# Substitutions in an antibody Fv designed against a HicA family toxin

The target was a HicA family toxin from a type II toxin-antitoxin system.

Target (residues unprefixed): MKPPLLSGNEIIHAFLRAGYIKVGQRGSHVKLFLPAEQITLVVPNHREVDRWTLKGILKDAGIPVEKFIQLLK

Starting Fv (H: heavy, L: light, each numbered sequentially): VH: QVQLVQSGAEVKKPGASVKVSCKASGYTDTGLIIHWVRQAPGQGLEWIGKIDTVFEYPHFNQKFEDRATLTVDRSTSTVYMELSSLRSEDTAVYYCAKSENLALDYWGQGTTVTVSS VL: DIQMTQSPSSLSASVGDRVTITCRTSGNIKKGLAWYQQKPGKAPKLLIYNANKLADAVPSRFSGSGSGTDYTLTISSLQPEDFATYYCQHSNLYSSTFGGGTKVEIK

The predicted pose of the binder on its target:
Amino acid sequence: MKPPLLSGNEIIHAFLRAGYIKVGQRGSHVKLFLPAEQITLVVPNHREVDRWTLKGILKDAGIPVEKFIQLLK
Amino acid sequence: QVQLVQSGAEVKKPGASVKVSCKASGYTDTGLIIHWVRQAPGQGLEWIGKIDTVFEYPHFNQKFEDRATLTVDRSTSTVYMELSSLRSEDTAVYYCAKSENLALDYWGQGTTVTVSS
Amino acid sequence: DIQMTQSPSSLSASVGDRVTITCRTSGNIKKGLAWYQQKPGKAPKLLIYNANKLADAVPSRFSGSGSGTDYTLTISSLQPEDFATYYCQHSNLYSSTFGGGTKVEIK
């Protein structure tokens, strides 16, 4: 059994803890920015975020999936 | 605002390991990206690696990948750099530094590590 | 990996001179370059980030320029306190590299 999909809010909150700041939003898509590394992420704030979308966000952030999951729990 | 205070000088024999600490203070409860840089006597700056204090995931200079370990103790806001299998050429001042705008804006005071027989 | 070639390795100049230091990269780093000043026995100090942005509390006589693979640090009017070694640095998400350094000596 695969773990449940993450919400956009859970993903956004984890990145806020890591020092990202919200710099904009268009519809459900929240734009986050990390000044330290000059990284921009766009997170769809949906109740369930597609696993392919999360993988893309994490690749852009340079963080392995397992480390991201550890942050959430 | 941010202050980085490093542990004191170390004298080691070849083949030993050293663990240098870098305590961060003066920041909010958000994460930092901490880099480690060394400088051998009379030499330039050499990047060792970096670690995100929230995700605790390091990236290394390939030269150090098999000997260096970066860890975080979030409860004390301290980052550690451990270098194993020490050689005389590892004698250097070791710095921790904070990333901002892909640059290192605050630096620790440095930790002298001397490796001698 | 990006290789950084910094030149010259050393130079001598007089107070009031315009000094330029160059950093050449093996690939396009899209202005992801910083400059540092280091005095003997001290940690490096950030001068310039993102190739041309002046760091806080850095005197305006320091400036950075360049794009692609060619970058320069300029000191418009050298002061006695500018005697130091200067380093360029490139960083990305995964890694960082320093140039070899330029020692600036005041005549």
């Amino acid at each position: 059994m695969k773990p449940p999909l993450l919400s956009g809010n859970e993903i956004i909150h984890a990145f806020l803890r890591a020092g990202y700041i919200k710099v904009g939003q268009r519809g459900s898509h929240v734009k986050l920015f990390l000044p330290a590394e000059q990284i921009t992420l766009v997170v769809p704030n949906h109740r369930e975020v597609d696993r392919w979308t999360l993988k893309g966000i994490l690749k852009d952030a340079g963080i392995p999936v397992e480390k991201f999951i550890q942050l959430l729990k | 605002q941010v202050q980085l205070v490093q542990s004191g000088a170390e004298v080691k024999k070849p083949g030993a390991s050293v663990k240098v600490s870098c305590k961060a203070s003066g920041y909010t409860d958000t994460g930092l990206i901490i880099h480690w840089v060394r400088q051998a006597p009379g030499q330039g700056l050499e990047w060792i690696g970096k670690i995100d204090t929230v995700f605790e995931y390091p990236h290394f200079n390939q030269k150090f990948e098999d000997r260096a370990t970066l860890t975080v103790d979030r409860s004390t806001s301290t980052v550690y750099m451990e270098l194993s299998s020490l050689r005389s050429e590892d004698t250097a001042v070791y710095y921790c530094a904070k990333s901002e705008n892909l640059a290192l804006d605050y630096w620790g005071q440095g930790t002298t590590v001397t490796v001698s027989s | 990996d990006i290789q950084m070639t910094q030149s010259p390795s050393s130079l001598s100049a007089s107070v009031g001179d315009r000094v330029t230091i160059t950093c050449r990269t093996s690939g396009n780093i899209k202005k992801g370059l910083a400059w540092y000043q280091q005095k003997p026995g001290k940690a490096p100090k950030l001068l310039i980030y993102n190739a041309n942005k002046l760091a806080d509390a850095v005197p305006s006589r320091f400036s950075g320029s360049g794009s692609g693979t060619d970058y320069t640090l300029t000191i418009s009017s050298l002061q006695p306190e500018d005697f130091a070694t200067y380093y360029c640095q490139h960083s990305n998400l995964y890694s960082s590299t320093f140039g070899g350094g330029t020692k600036v000596e005041i005549k």

All structures and binding effects described here were computed, not measured.

## Design 1: H:Ile33Val, H:Phe55Met, H:Asn101His

In the starting design, H:Ile33 touched Glu37, and H:Phe55 nestled among Phe15, Ala18, Ile63, Phe68 and Leu71. H:Asn101 hydrogen-bonded to Gln38 and the Pro35–Ala36 backbone. Replacing all three weakened the modelled interaction and left no reliable placement. Losing the aromatic ring from that hydrophobic patch was a plausible but unisolated cause.

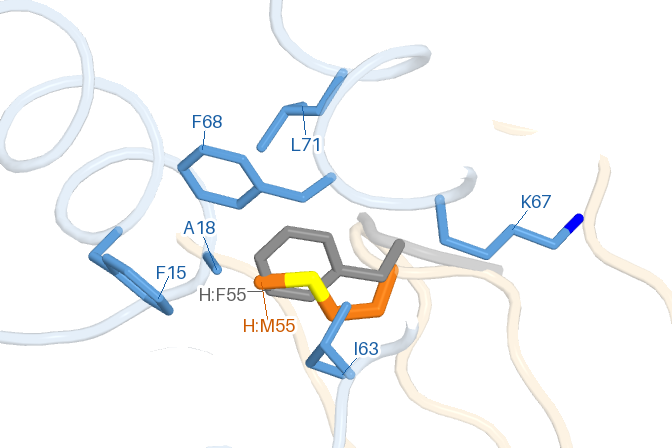
H:Phe55Met overlaid on the earlier pose near Phe15, Ile63 and Phe68, with the old side chain gray, the new orange and target residues blue. Throughout, dashed lines are the polar contacts of just the one model drawn; a bond that most other predictions lack is treated as absent in the text.

## Design 2: H:Val54Ser, H:Asn101Met, L:Leu93Lys

H:Val54 lay against Arg17, Ala18 and Leu71, H:Asn101 bonded to the Pro35–Gln38 stretch, and L:Leu93 touched Ala61 and Gly62. The trio was predicted to strengthen binding and became the incumbent.

H:Ser54 touched only Ala18. H:Met101 kept the backbone bonds and added packing against Pro35 and Gln38, while L:Lys93 reached Ile39 and hydrogen-bonded to the Asp60 backbone. Elsewhere, L:Asn50 bonded to Gln38, and a potentially repulsive approach between H:Arg74 and Arg17 disappeared. Any of these could have helped.

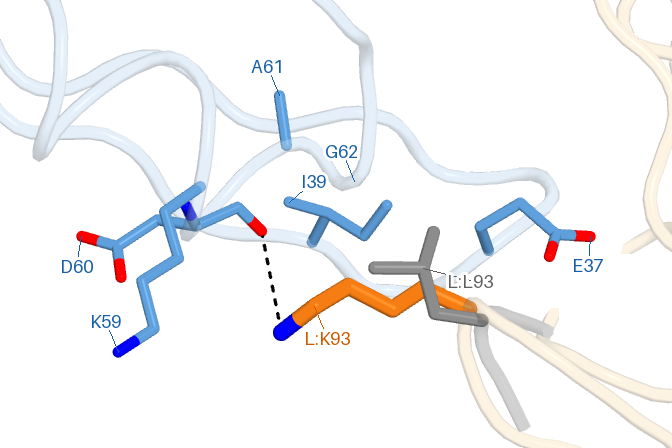
L:Leu93Lys beside Ile39, Asp60, Ala61 and Gly62.

## Design 3: H:Phe55His

H:Phe55, in CDR-H2, occupied the hydrophobic patch around Phe15 and Phe68. Histidine made the modelled interaction much weaker, with no dependable pose. Its smaller, polar ring probably suited these greasy surroundings poorly.

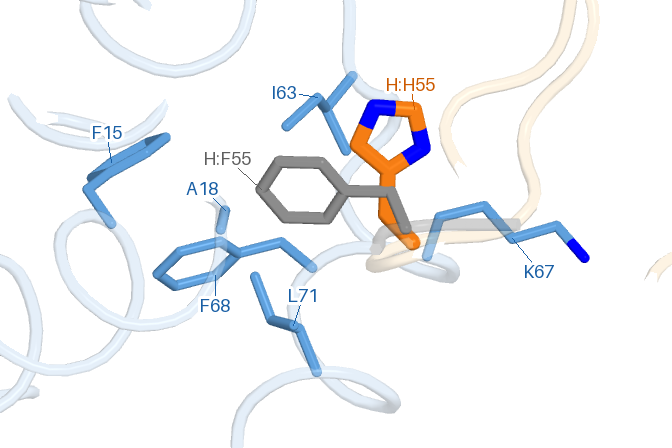
H:Phe55His among Phe15, Ile63, Phe68 and Leu71.

## Design 4: H:Tyr57Phe

Nearby, H:Tyr57 rested on Ile63, Pro64 and Lys67. Removing its hydroxyl left predicted binding essentially unchanged, so the incumbent stayed. Phenylalanine still met Pro64 and Lys67, suggesting that the ring did most of the work.

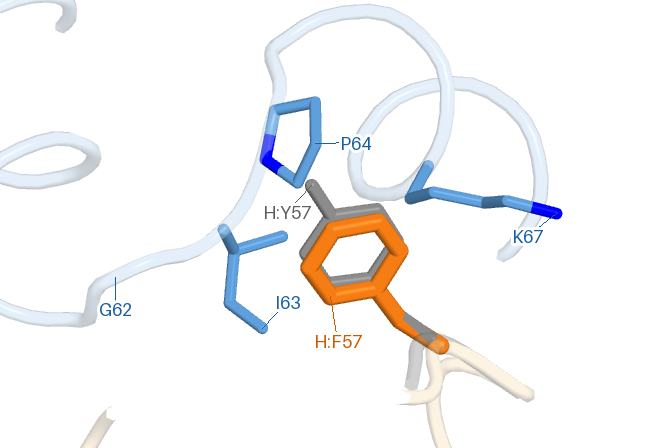
H:Tyr57Phe beside Ile63, Pro64 and Lys67.

## Design 5: H:Glu100Phe

H:Glu100, in CDR-H3, only grazed Pro35 and Ala36. With phenylalanine the modelled interaction got stronger, and this design became the incumbent. The new ring hardly touched the target either, though H:Phe55 gained contact with Lys67. Direct contacts did not explain the gain; removing a charge or steadying the loop might have.

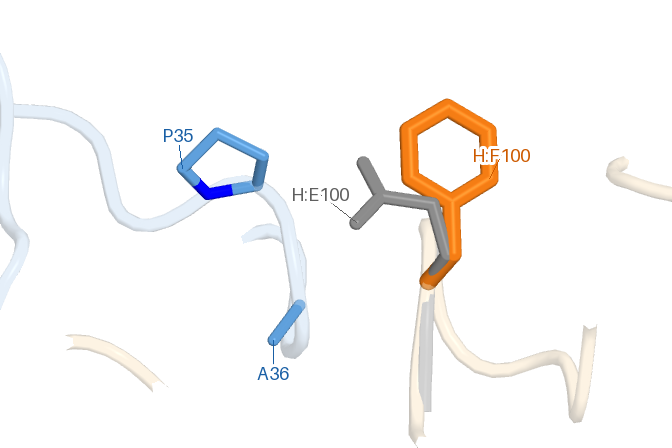
H:Glu100Phe near Pro35 and Ala36.

## Design 6: H:Tyr57Arg

Arginine replaced the H:Tyr57 ring lying against Pro64 and Lys67. Predicted binding weakened sharply, and the complex could not be modelled with confidence. Unlike phenylalanine, arginine gave up the aromatic ring and brought positive charge toward Lys67, both likely drawbacks.

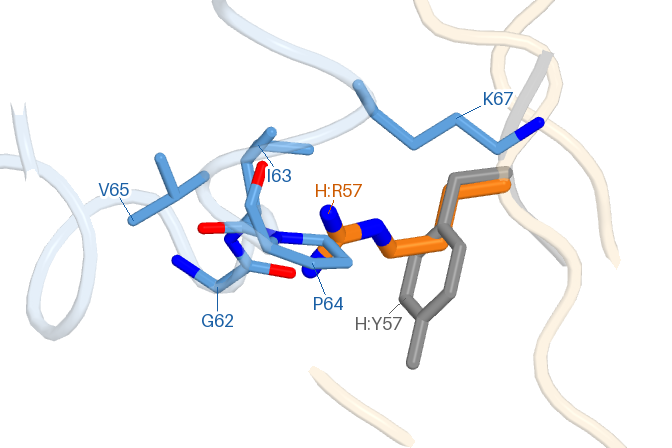
H:Tyr57Arg overlaid on the earlier pose beside Pro64 and Lys67.

## Design 7: H:Ile33Lys

H:Ile33, in CDR-H1, sat against Ala36 and Glu37. The substitution was predicted to weaken binding greatly. Lysine lost Ala36 and touched Glu37 without forming a salt bridge. H:Lys50 already paired with that glutamate, so a second positive charge probably could not repay the lost hydrophobic fit.

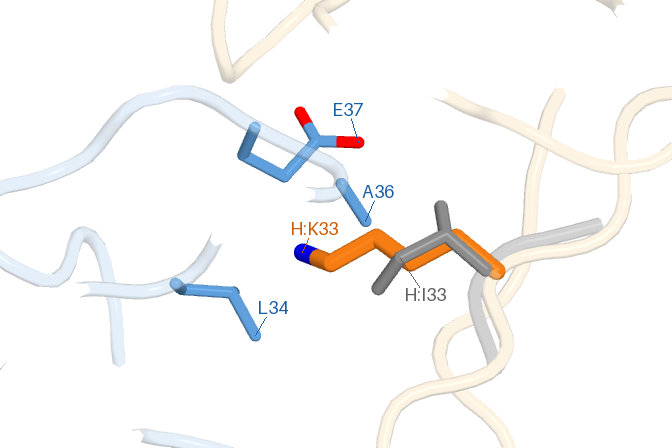
H:Ile33Lys beside Leu34, Ala36 and Glu37.

## Design 8: H:Thr30Tyr, H:Phe100Gly, H:Leu102Met

H:Thr30 skimmed Arg17–Gly19, and H:Phe100 skimmed Pro35 and Ala36. H:Leu102 made a backbone bond with Ala36 and leaned on Glu37 and Gln38. The modelled interaction got far weaker.

Methionine preserved leucine's contacts, tyrosine met Arg17, and L:Lys93 gained a bond to the Lys59 backbone, so the contacts offered little explanation. Glycine may have made CDR-H3 too flexible.

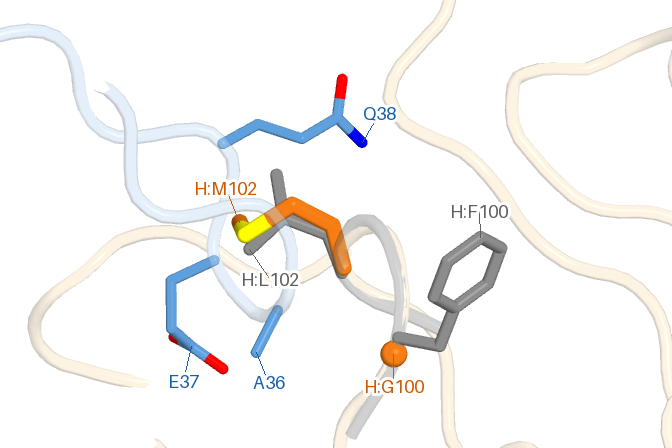
H:Leu102Met and H:Phe100Gly near Ala36, Glu37 and Gln38.

## Design 9: H:Ile33Thr, H:Met101Leu, H:Leu102Glu

H:Ile33 and H:Leu102 both contacted Ala36 and Glu37, while H:Met101 lay along the target's Phe33, Pro35 and Gln38. Changing them was predicted to weaken binding severely, and no trustworthy pose emerged. Two hydrophobic neighbours of Glu37 had turned polar, one sharing its charge, but the blame could not be apportioned.

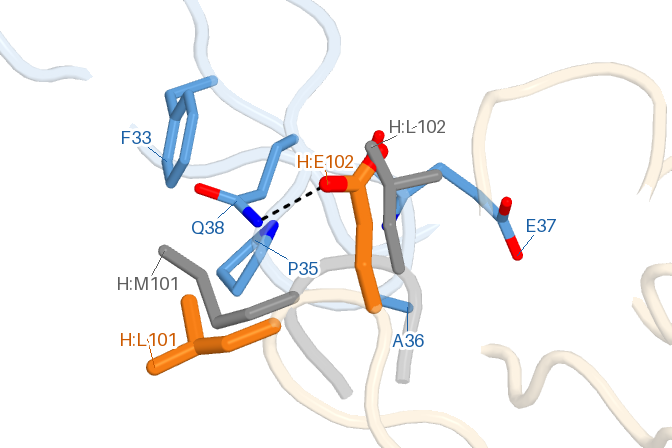
H:Met101Leu and H:Leu102Glu near Phe33, Pro35, Glu37 and Gln38.

## Design 10: H:Leu102Trp, L:Asn50Lys, L:Lys93Tyr

H:Leu102 held Ala36–Gln38, L:Asn50 bonded to Gln38, and L:Lys93 engaged Ile39 and the Asp60 backbone. The modelled interaction weakened dramatically.

The Fv adopted a different pose, with tryptophan against Glu37, Ile39, Ala61 and Gly62, tyrosine against Ala18, Leu34 and Ile63, and L:Lys50 without a lasting contact. The bulky rings may not have fitted the original arrangement, whose bonds from these positions to Ala36, Gln38 and Asp60 were lost.

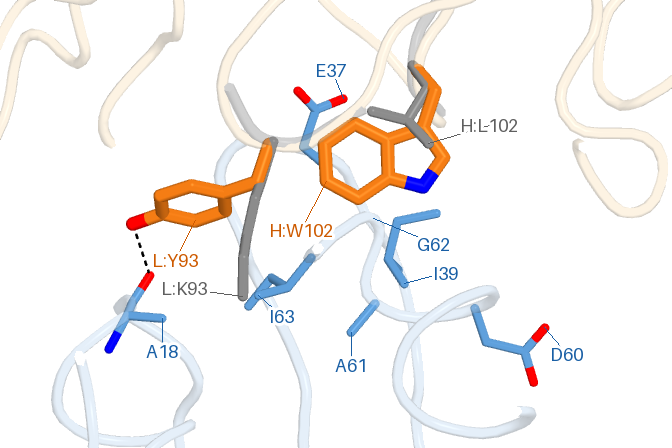
H:Leu102Trp and L:Lys93Tyr near Ala18, Glu37, Ile39 and Ile63, with the old binder overlaid on the new pose.

## Design 11: H:Thr30Lys, H:Phe100Glu, H:Met101Asn

H:Thr30 and H:Phe100 brushed the target, whereas H:Met101 made close contact with Phe33, Pro35 and Gln38. This set, restoring two starting residues, was predicted to weaken binding substantially.

Lysine touched Gly19. Asparagine kept the Pro35–Ala36 backbone bonds but lost methionine's packing, and both it and L:Asn50 went without their Gln38 bonds. That was consistent with methionine helping, although the return to glutamate, inferior in design 5, probably contributed too.

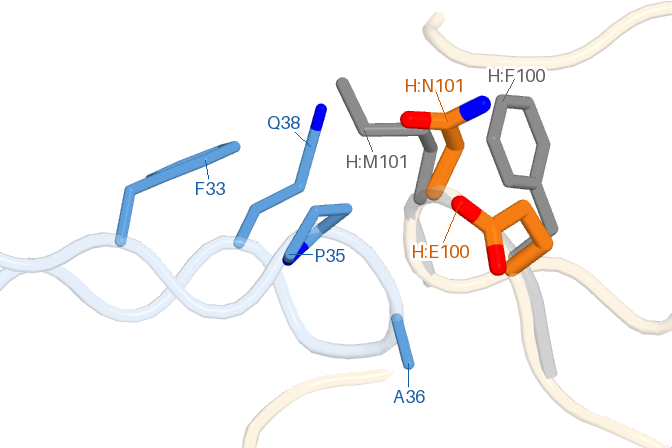
H:Met101Asn and H:Phe100Glu near Phe33, Pro35, Ala36 and Gln38.

## Design 12: H:Ser99Gly, H:Leu102Glu, L:Tyr94Phe

H:Ser99 hydrogen-bonded to Glu37 and the Ala36 backbone, H:Leu102 lay against Glu37 and Gln38, and L:Tyr94 grazed Lys59. The modelled interaction got weaker.

Glycine lost both bonds, and phenylalanine made no persistent contact. Glutamate kept leucine's contacts and added a bond to Gln38, which apparently could not offset the missing serine or its own charge near Glu37.

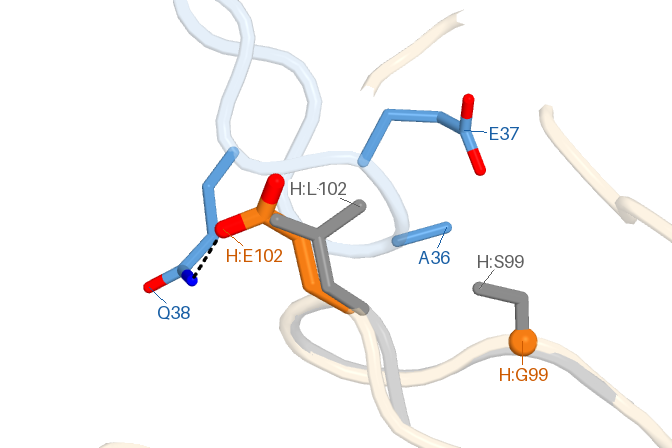
H:Leu102Glu and H:Ser99Gly beside Ala36, Glu37 and Gln38.

## Design 13: H:Ser99Tyr

Here the small H:Ser99, bonded to Ala36 and Glu37, was replaced alone. Predicted binding became much weaker, with no credible pose. Tyrosine also has a hydroxyl, but its ring probably carried that group too far and crowded the target loop.

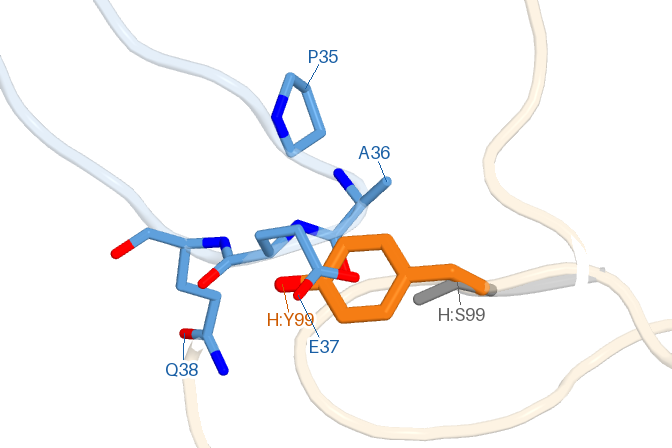
H:Ser99Tyr overlaid on the earlier pose beside Ala36 and Glu37.

## Design 14: H:Gly31Ala, H:Ser99Asp, L:Asn92Gly

H:Gly31 lightly met Ala18, Gly19, Leu34 and Ala36, H:Ser99 bonded to Ala36 and Glu37, and L:Asn92 brushed Glu37. The modelled interaction got far weaker, and the placement became uncertain. Aspartate could have repelled Glu37, or alanine's methyl could have crowded a close approach; neither was tested alone.

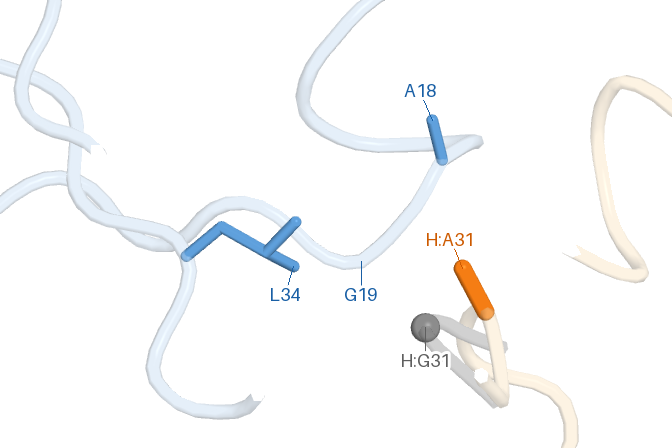
H:Gly31Ala overlaid on the earlier pose near Ala18, Gly19 and Leu34.

## Design 15: H:Thr30Ala, L:Leu33Phe, L:Ser95Arg

H:Thr30 skimmed Arg17–Gly19, while L:Leu33 and L:Ser95 had no consistent target contact. Together the substitutions were predicted to strengthen binding, making this the incumbent.

None of the new residues added contacts. L:Lys93 gained a bond to the Lys59 backbone, but so had it in design 8. The benefit was therefore unexplained, perhaps arising from subtle loop positioning.

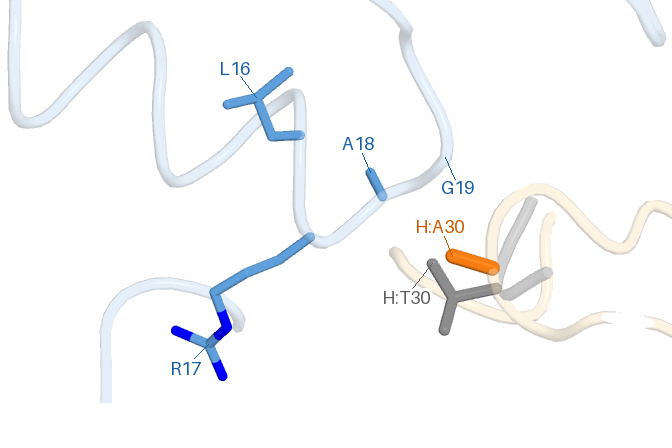
H:Thr30Ala near Arg17, Ala18 and Gly19.

## Design 16: H:Ser54Ile

H:Ser54 touched only Ala18. Isoleucine was predicted to weaken binding, and the incumbent stood. The larger side chain reached Leu71, but backbone bonds from H:Gly31 to Ala18 and H:Met101 to Ala36 vanished, as did the contact between H:Phe55 and Lys67. Extra bulk probably nudged the Fv out of register.

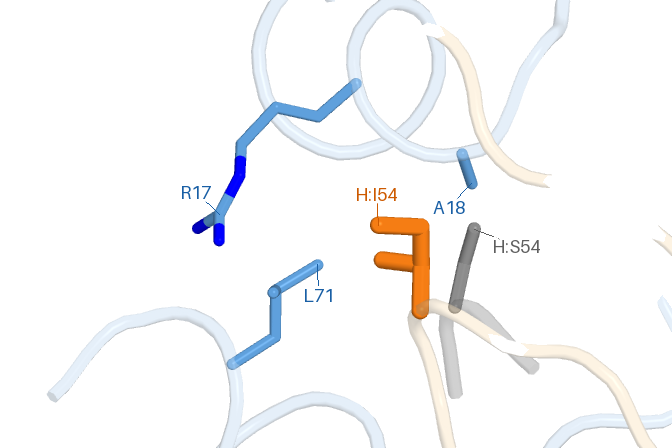
H:Ser54Ile beside Arg17, Ala18 and Leu71.

## The resulting Fv and the target's preferences

Design 15 was the best overall, with a confidently modelled interface and far stronger predicted binding than the start. It carried H:Thr30Ala, H:Val54Ser, H:Glu100Phe, H:Asn101Met, L:Leu33Phe, L:Leu93Lys and L:Ser95Arg.

Final Fv: VH: QVQLVQSGAEVKKPGASVKVSCKASGYTDAGLIIHWVRQAPGQGLEWIGKIDTSFEYPHFNQKFEDRATLTVDRSTSTVYMELSSLRSEDTAVYYCAKSFMLALDYWGQGTTVTVSS VL: DIQMTQSPSSLSASVGDRVTITCRTSGNIKKGFAWYQQKPGKAPKLLIYNANKLADAVPSRFSGSGSGTDYTLTISSLQPEDFATYYCQHSNKYRSTFGGGTKVEIK

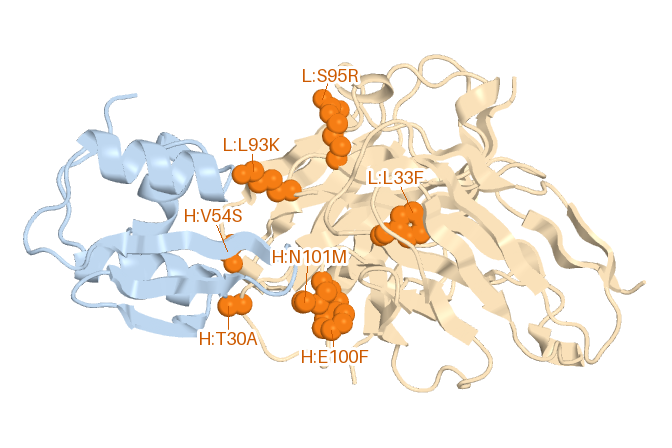
The final complex, with the target pale blue, the binder pale orange and side chains differing from the start as orange spheres.

On the hydrophobic patch around Phe15, Ile63, Phe68 and Leu71, the predictions favored phenylalanine at H:55, flanked by a small serine at H:54 and tyrosine or phenylalanine at H:57 against Pro64 and Lys67.

Along Pro35–Gln38, they favored backbone pairing from H:Met101 and H:Leu102, hydrophobic support from H:Ile33, and the small hydrogen-bonding H:Ser99. Phenylalanine outperformed glutamate at H:100 despite little contact. H:Lys50 supplied the salt bridge to Glu37, L:Asn50 and L:Lys31 bonded to Gln38, L:Lys93 bonded to the Lys59–Asp60 backbone, and H:Gly31 to that of Ala18, though none of these was varied alone.

The predictions disfavored a polar ring at H:55, positive charge at H:33 or H:57, and added bulk at H:54 or H:99. Acidic residues at H:99 or H:102, beside Glu37, also looked unfavorable, but only ever appeared alongside other substitutions.